Interviewer: The target is ferroxidase from Tetranychidae, with this sequence: MVLTAITQRVNLTAWVIYSKSSQLFYQNGKQYNKFLITRKLSSCCSPDGLMDVNKYEKLSDETLELLCQQFEEMIESRTKLDDSDVELSNGVLTVKLAGNGTYVINKQTPNRQIWLSSPFSGPKRYDWMTDSWIYKRDQTSLQQLLGQEVSKYIDSPVNFDLDSLRKLV

The starting minibinder is: PSYEELDKINEKFKEIVLGILDKLQEILEKDPSEETKEKISEILDIIGEILNEFMRIMYKMIEKLEQ

Predicted starting complex, target first:
Amino acid sequence: MVLTAITQRVNLTAWVIYSKSSQLFYQNGKQYNKFLITRKLSSCCSPDGLMDVNKYEKLSDETLELLCQQFEEMIESRTKLDDSDVELSNGVLTVKLAGNGTYVINKQTPNRQIWLSSPFSGPKRYDWMTDSWIYKRDQTSLQQLLGQEVSKYIDSPVNFDLDSLRKLV
Amino acid sequence: PSYEELDKINEKFKEIVLGILDKLQEILEKDPSEETKEKISEILDIIGEILNEFMRIMYKMIEKLEQ
Repeated sequence: MVLTAITQRVNLTAWVIYSKSSQLFYQNGKQYNKFLITRKLSSCCSPDGLMDVNKYEKLSDETLELLCQQFEEMIESRTKLDDSDVELSNGVLTVKLAGNGTYVINKQTPNRQIWLSSPFSGPKRYDWMTDSWIYKRDQTSLQQLLGQEVSKYIDSPVNFDLDSLRKLV
Repeated sequence: PSYEELDKINEKFKEIVLGILDKLQEILEKDPSEETKEKISEILDIIGEILNEFMRIMYKMIEKLEQ
């Protein structure tokens, strides 16, 4: 059967709303247990040329875990960051740096993306390209942007290392 | 409904629901009370039900157009 263009647009609408609802439900301290008819759509809505959803889930989960660990280590080693907090929960990593801005880094499964809300540079959407998460507008990687912004903010060099993700591809 | 009318309905639905979700996000960012958190959970459940019904209706209308 051939899907029409309007069917694809409805499917995308459903995935965007579902993804955001799930993230908010999780941020509210609850598990989202509702079954949506979108389970059929995930097999129909995988765009051609995008990563397998199972590979994406493993890759994105590992990305957030590595960042969570590295932010925690950075915060624990620096007394000027004592008021900072890092929380990773159900595909959303939240990083509060010393009571100033908050980074939010989350999975976006329908698009196979990682979404970043930076308190310094605003929203960015990253695609996995070859061996790293890339922001297509300027070709910078997620780890490069975080390293540059955090190093500038705390006036001390900080590097994020996501190179181990290549083993999962 | 025509193809263009269905597309307008879809875009309007998306705009309205994402707007509601954005407002809920703003409330959650302000450390709301446990009572408010329970009300937000109830609203999110209702949104899920509305989304399921919207999709069911849209797919039926699209099937009629394809006939």

How does it sit?

Designer: Every structure and binding effect here is computed, not measured. The binder's two helices lie along the target's N-terminal helix, covering target Ile6, Val10, Ile17 and Leu24. Binder Asp7, Asp22, Glu38 and Glu49 form salt bridges with target Arg9, Lys20, Lys30 and Lys34, respectively. This design is our reference until a mutant betters it.

Interviewer: What's the binding verdict on the binder changes I40V/R56D/Y59I?

Designer: Unfavorable: weaker predicted binding. In the reference, binder Tyr59 rests on target Val10 and hydrogen-bonds to target Asn11, a bond isoleucine's side chain cannot make. That may matter, but the mutant has no reliable pose to help separate the three changes.

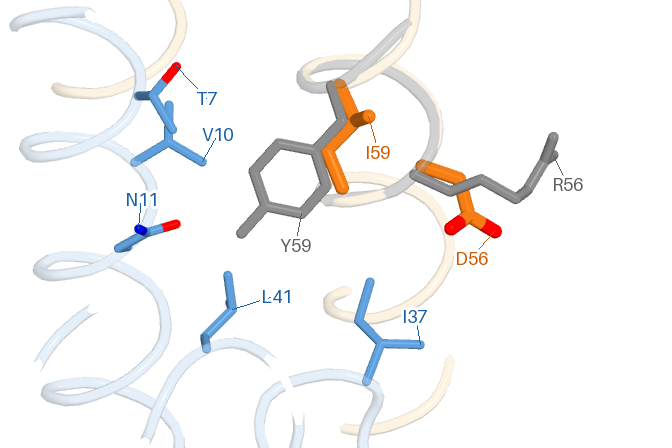
Y59I and R56D overlaid on the reference pose near target Val10, Asn11 and Ile37, with old side chains gray, new ones orange and target residues blue. In every panel, a dashed line is a polar contact in that particular model; the text counts only contacts that most of the models share.

Interviewer: Briefly: L18Y/L51N and binding?

Designer: Predicted to impair it. Both binder leucines touch target Ile17. The mutant's placement is uncertain, but polar asparagine probably suits that greasy surface poorly.

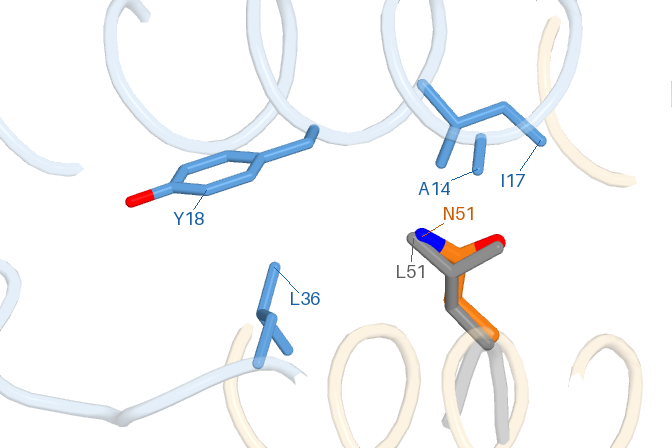
L51N overlaid on the reference pose near target Ala14, Ile17 and Tyr18.

Interviewer: What is the expected effect of K37H/L51A?

Designer: It is expected to diminish binding greatly. Binder Lys37 normally meets target Asn28, while binder Leu51 covers target Ala14 and Ile17. Alanine could leave a gap, though there is no dependable pose to confirm it.

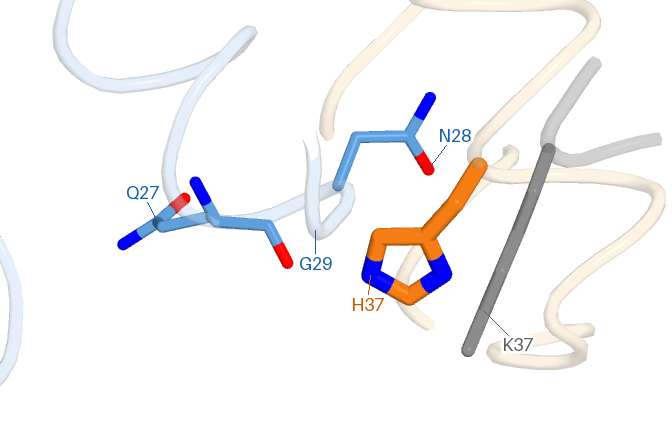
K37H overlaid on the reference pose near target Gln27 and Asn28.

Interviewer: Does D22E/E49D improve complementarity?

Designer: No, predicted binding worsens. Both changes keep the charge but alter its reach, which might strain the salt bridges to target Lys20 and Lys34. The new contacts are unresolved.

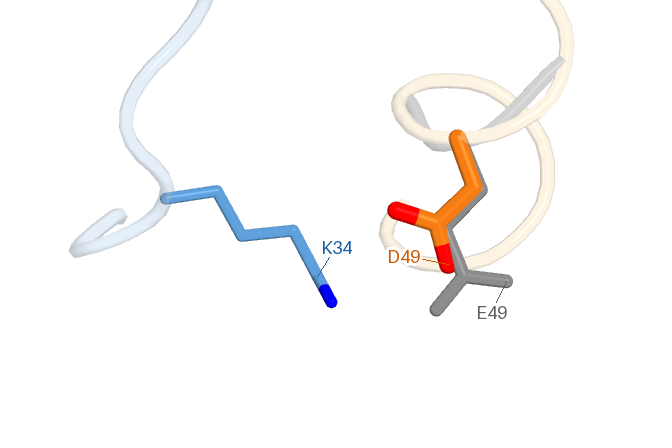
E49D overlaid on the reference pose beside target Lys34.

Interviewer: What's the verdict on K14L/K39R?

Designer: Favorable: stronger predicted binding. Binder Lys14 touches only target Thr13, whereas leucine also reaches target Val16 and Ile17. Binder position 39 has no lasting contact either way, so wider hydrophobic packing is the likelier explanation. Both changes enter the reference.

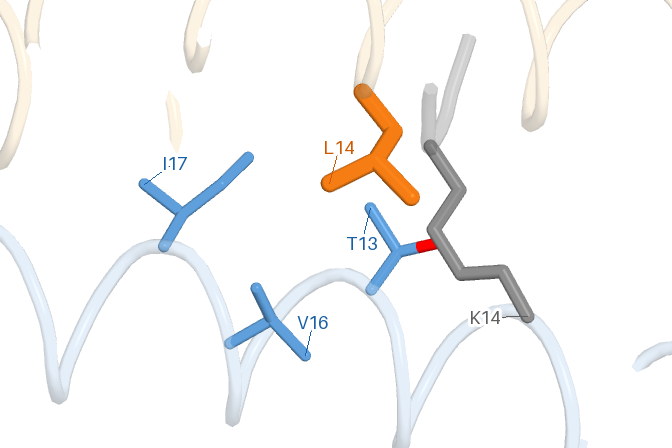
K14L beside target Thr13, Val16 and Ile17.

Interviewer: Briefly: L21K/K37L/E66D?

Designer: Predicted to impair binding severely, with no trustworthy pose. Binder Leu21 lies against target Lys20 and Leu24, so lysine there could bring like charges together and spoil the packing. The other changes may disturb contacts with target Asn28 and Thr4.

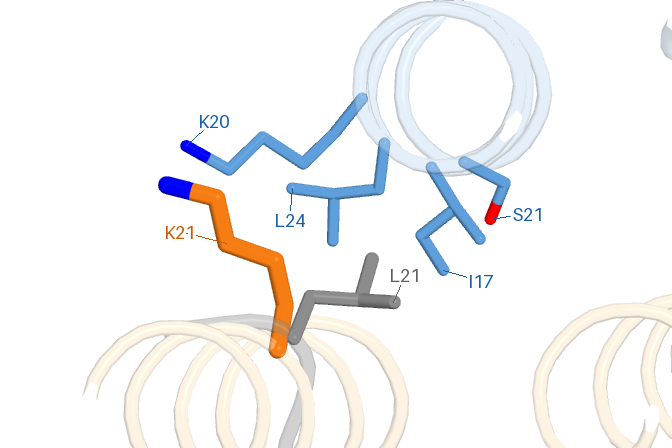
L21K overlaid on the reference pose near target Lys20 and Leu24.

Interviewer: What should I expect from I40V/N52F?

Designer: Expect diminished binding. Binder Asn52 hydrogen-bonds to the backbone of target Phe35 and Ile37. Phenylalanine cannot, and meets target Lys40 in a shifted pose that lacks the salt bridge to target Lys34. Binder position 40 just grazes target Asn28 in both designs.

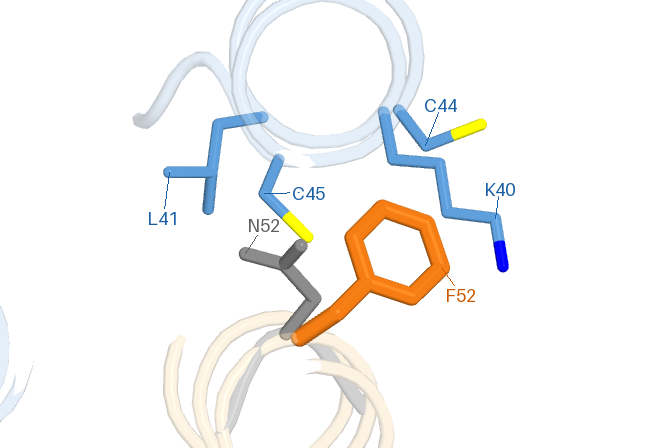
N52F near target Lys40 and Leu41, with the old binder overlaid on the new pose.

Interviewer: Does F13V/I40V/E66P improve the fit?

Designer: No, modelled binding worsens sharply. Shrinking binder Phe13 may uncover target Ile17, and proline may cost binder position 66 its hydrogen bond to target Thr4. The mutant cannot be placed reliably, so both explanations are tentative.

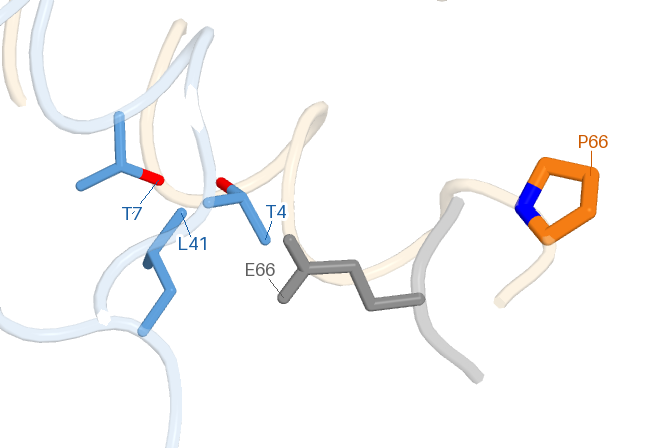
E66P overlaid on the reference pose near target Thr4 and Thr7.

Interviewer: What's the verdict on L6V/Y59M?

Designer: Unfavorable: much weaker predicted binding. Binder position 6 still touches target Ile6. Binder Met59 keeps target Val10 but loses tyrosine's hydrogen bonds to target Asn11 and the Arg39 backbone, and the pose moves. Hydrophobic contact alone seems insufficient there.

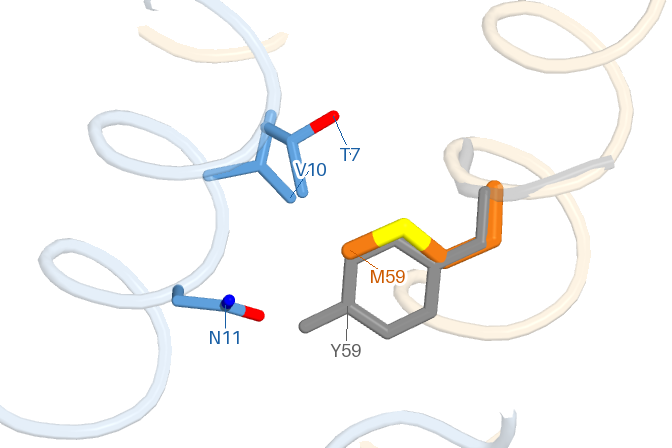
Y59M near target Val10 and Asn11, with the old binder overlaid on the new pose.

Interviewer: In short: S41A/N52F and binding?

Designer: Predicted to impair it. Alanine removes binder Ser41's hydrogen bond to target Asn28. The binder shifts, bringing its Phe52 onto target Trp115, Pro123 and Arg125, but that packing apparently fails to offset the lost polar contacts.

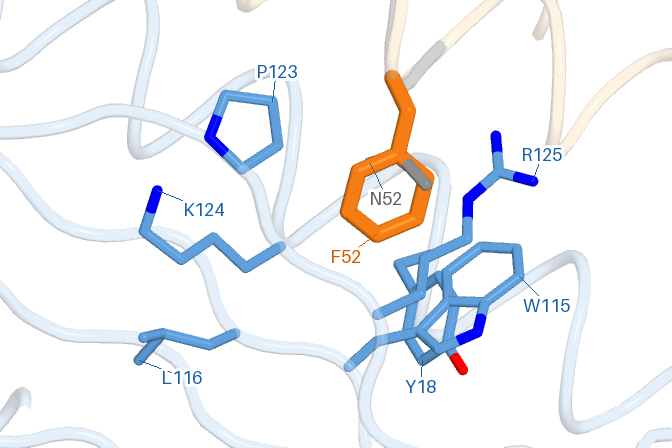
N52F near target Trp115, Pro123 and Arg125, with the old binder overlaid on the new pose.

Interviewer: What is the expected effect of D22W/N52F/E66L?

Designer: It is expected to diminish binding greatly. Binder Phe52 again reaches the patch around target Trp115 in an altered pose. However, binder Trp22 and Leu66 find no stable partners, and the hydrogen bond to target Thr4 disappears. Their hydrophobic surface is probably wasted.

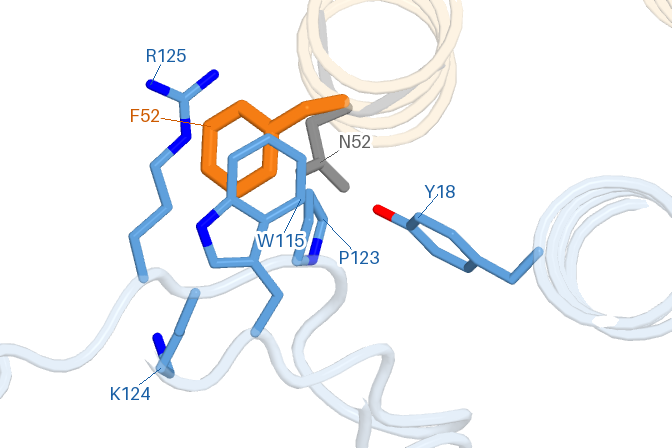
N52F near target Trp115, Pro123 and Lys124, with the old binder overlaid on the new pose.

Interviewer: Does N10T/L14S improve complementarity?

Designer: No, computed binding is far worse. Binder Leu14 spans target Thr13, Val16 and Ile17, while serine only brushes the first. Binder Thr10 retains packing but loses asparagine's hydrogen bonds. I suspect the lost leucine, though neither change is isolated.

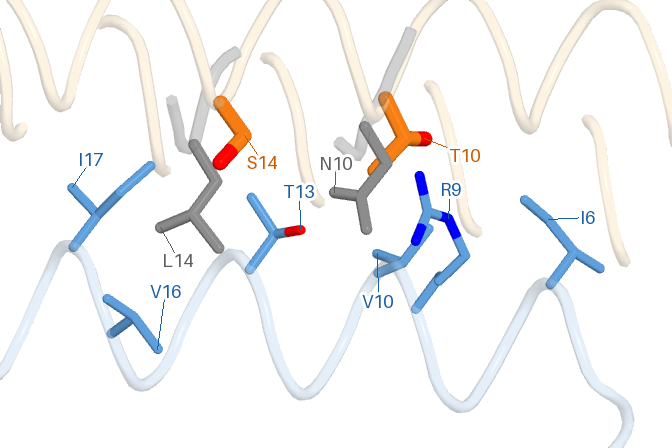
N10T and L14S beside target Val10, Thr13, Val16 and Ile17.

Interviewer: What's the verdict on N52F/M55Q/R56L?

Designer: Favorable: much stronger predicted binding. These binder positions leave the region around target Ile37 for the target's strands. Binder Phe52 sits against target Trp115, Pro123, Lys124 and Arg125. Binder Gln55 hydrogen-bonds to target Ser117 and joins binder Leu56 against target Pro123. Since N52F also appears in losing mutants, the ring probably needs suitable neighbors. All three changes enter the reference.

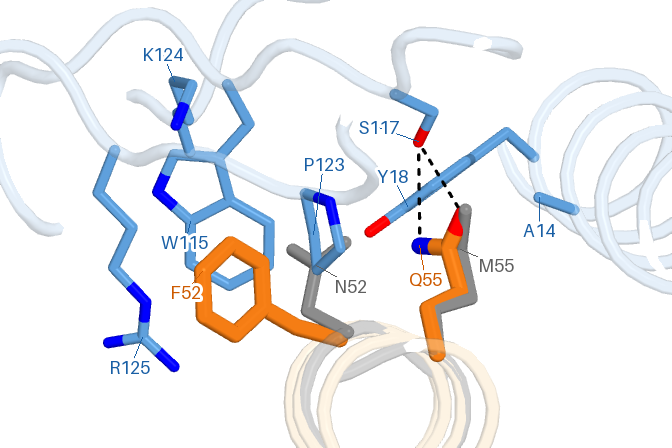
M55Q and N52F near target Trp115, Ser117 and Pro123, with the old binder overlaid on the new pose.

Interviewer: Briefly: E42R/L44P/Q55E?

Designer: Predicted to impair binding severely. Binder Leu44 covers target Ser21, Leu24 and Phe25; proline keeps only the last and may distort the helix. Binder Glu55 retains glutamine's contacts but adds a charge, while binder position 42 stays off the interface.

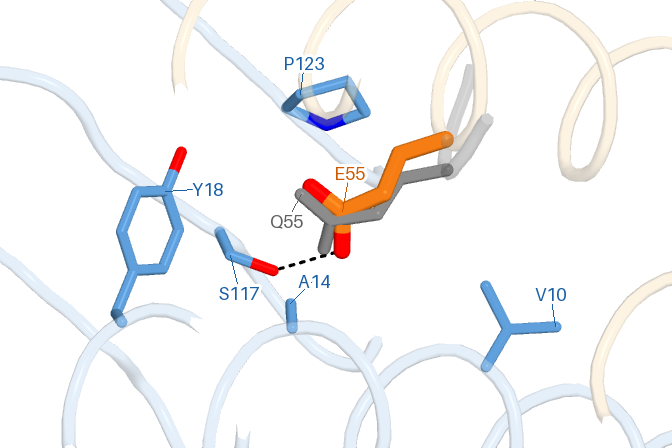
Q55E beside target Ala14, Ser117 and Pro123.

Interviewer: What should I expect from E49K/Q55M?

Designer: Expect greatly diminished binding. In the reference, binder Glu49 now pairs with target Arg125 and contacts target Asn111 and Trp115. Lysine loses all of that, plausibly through repulsion. Binder Met55 keeps target Ala14 but gives up target Pro123 and the Ser117 hydrogen bond.

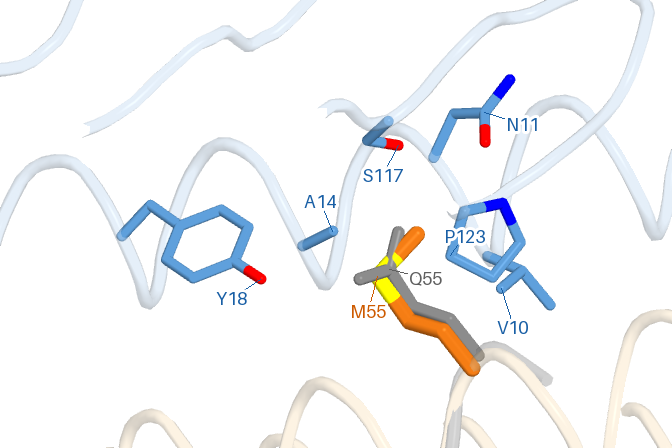
Q55M beside target Ala14, Ser117 and Pro123.

Interviewer: Does N10T/D45N improve the fit?

Designer: Yes, predicted binding improves greatly, and both changes enter the reference. Binder position 10 trades its hydrogen bonds to target Arg9 and Thr13 for packing against them, still touching target Val10. Binder position 45 loses its charge but remains marginal, near target Pro110. The contacts don't clearly explain so large a gain.

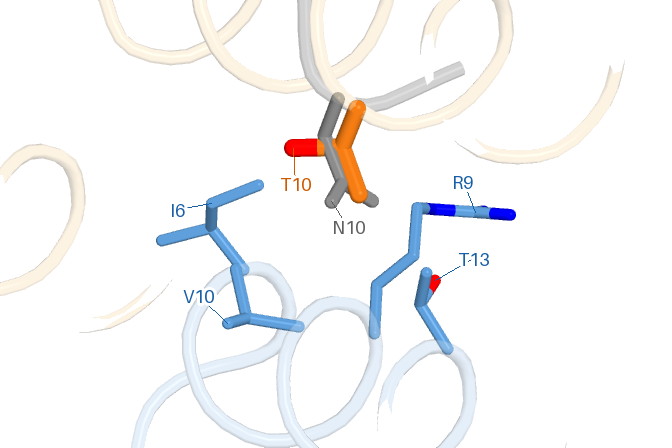
N10T beside target Arg9, Val10 and Thr13.

Interviewer: What's the verdict on N45H/Q55E?

Designer: Unfavorable: much weaker predicted binding, without a reliable pose. In the reference, binder Gln55 hydrogen-bonds to target Tyr18 and Ser117. Glutamate lacks its amide donor and may bury a charge. That fits both Q55E mutants, although histidine could also contribute here.

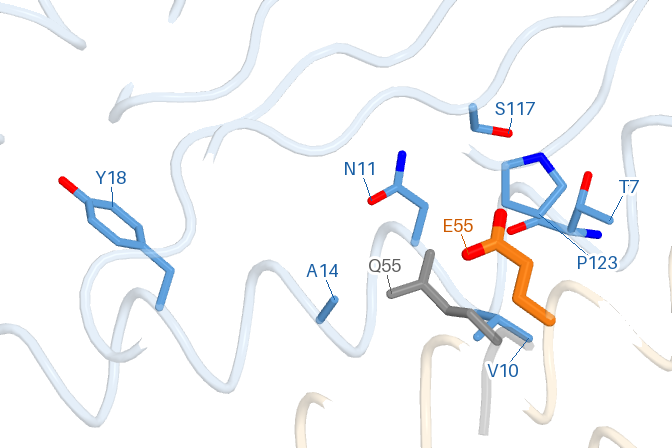
Q55E overlaid on the reference pose near target Tyr18, Ser117 and Pro123.

Interviewer: Which design comes out best?

Designer: The one carrying N10T/K14L/K39R/D45N/N52F/M55Q/R56L. It has a confidently modelled interface and far better predicted binding than the start: PSYEELDKITEKFLEIVLGILDKLQEILEKDPSEETKERISEILNIIGEILFEFQLIMYKMIEKLEQ

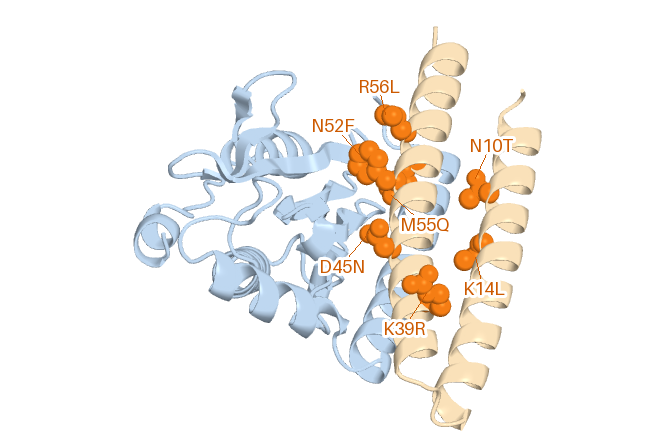
The final complex, with the target pale blue, the binder pale orange and side chains that differ from the start as orange spheres.

Interviewer: What does this target want from a binder?

Designer: The predictions favor hydrophobic cover along its N-terminal helix, from binder Phe13, Leu14, Leu18, Leu21, Leu44 and Leu51, with compact Thr10 alongside. Against the target's strands, they favor a combination of binder residues: aromatic Phe52, the neutral amide of Gln55, nonpolar Leu56, and acidic Glu49 facing target Arg125. At binder position 59 they prefer tyrosine, which both packs and hydrogen-bonds.

They disfavor small or polar replacements in the hydrophobic strip, proline in the second helix, a positive charge at binder position 49, a negative one at 55, and greasy side chains with no partner. Every mutant combines changes, so each preference for a single position remains an inference.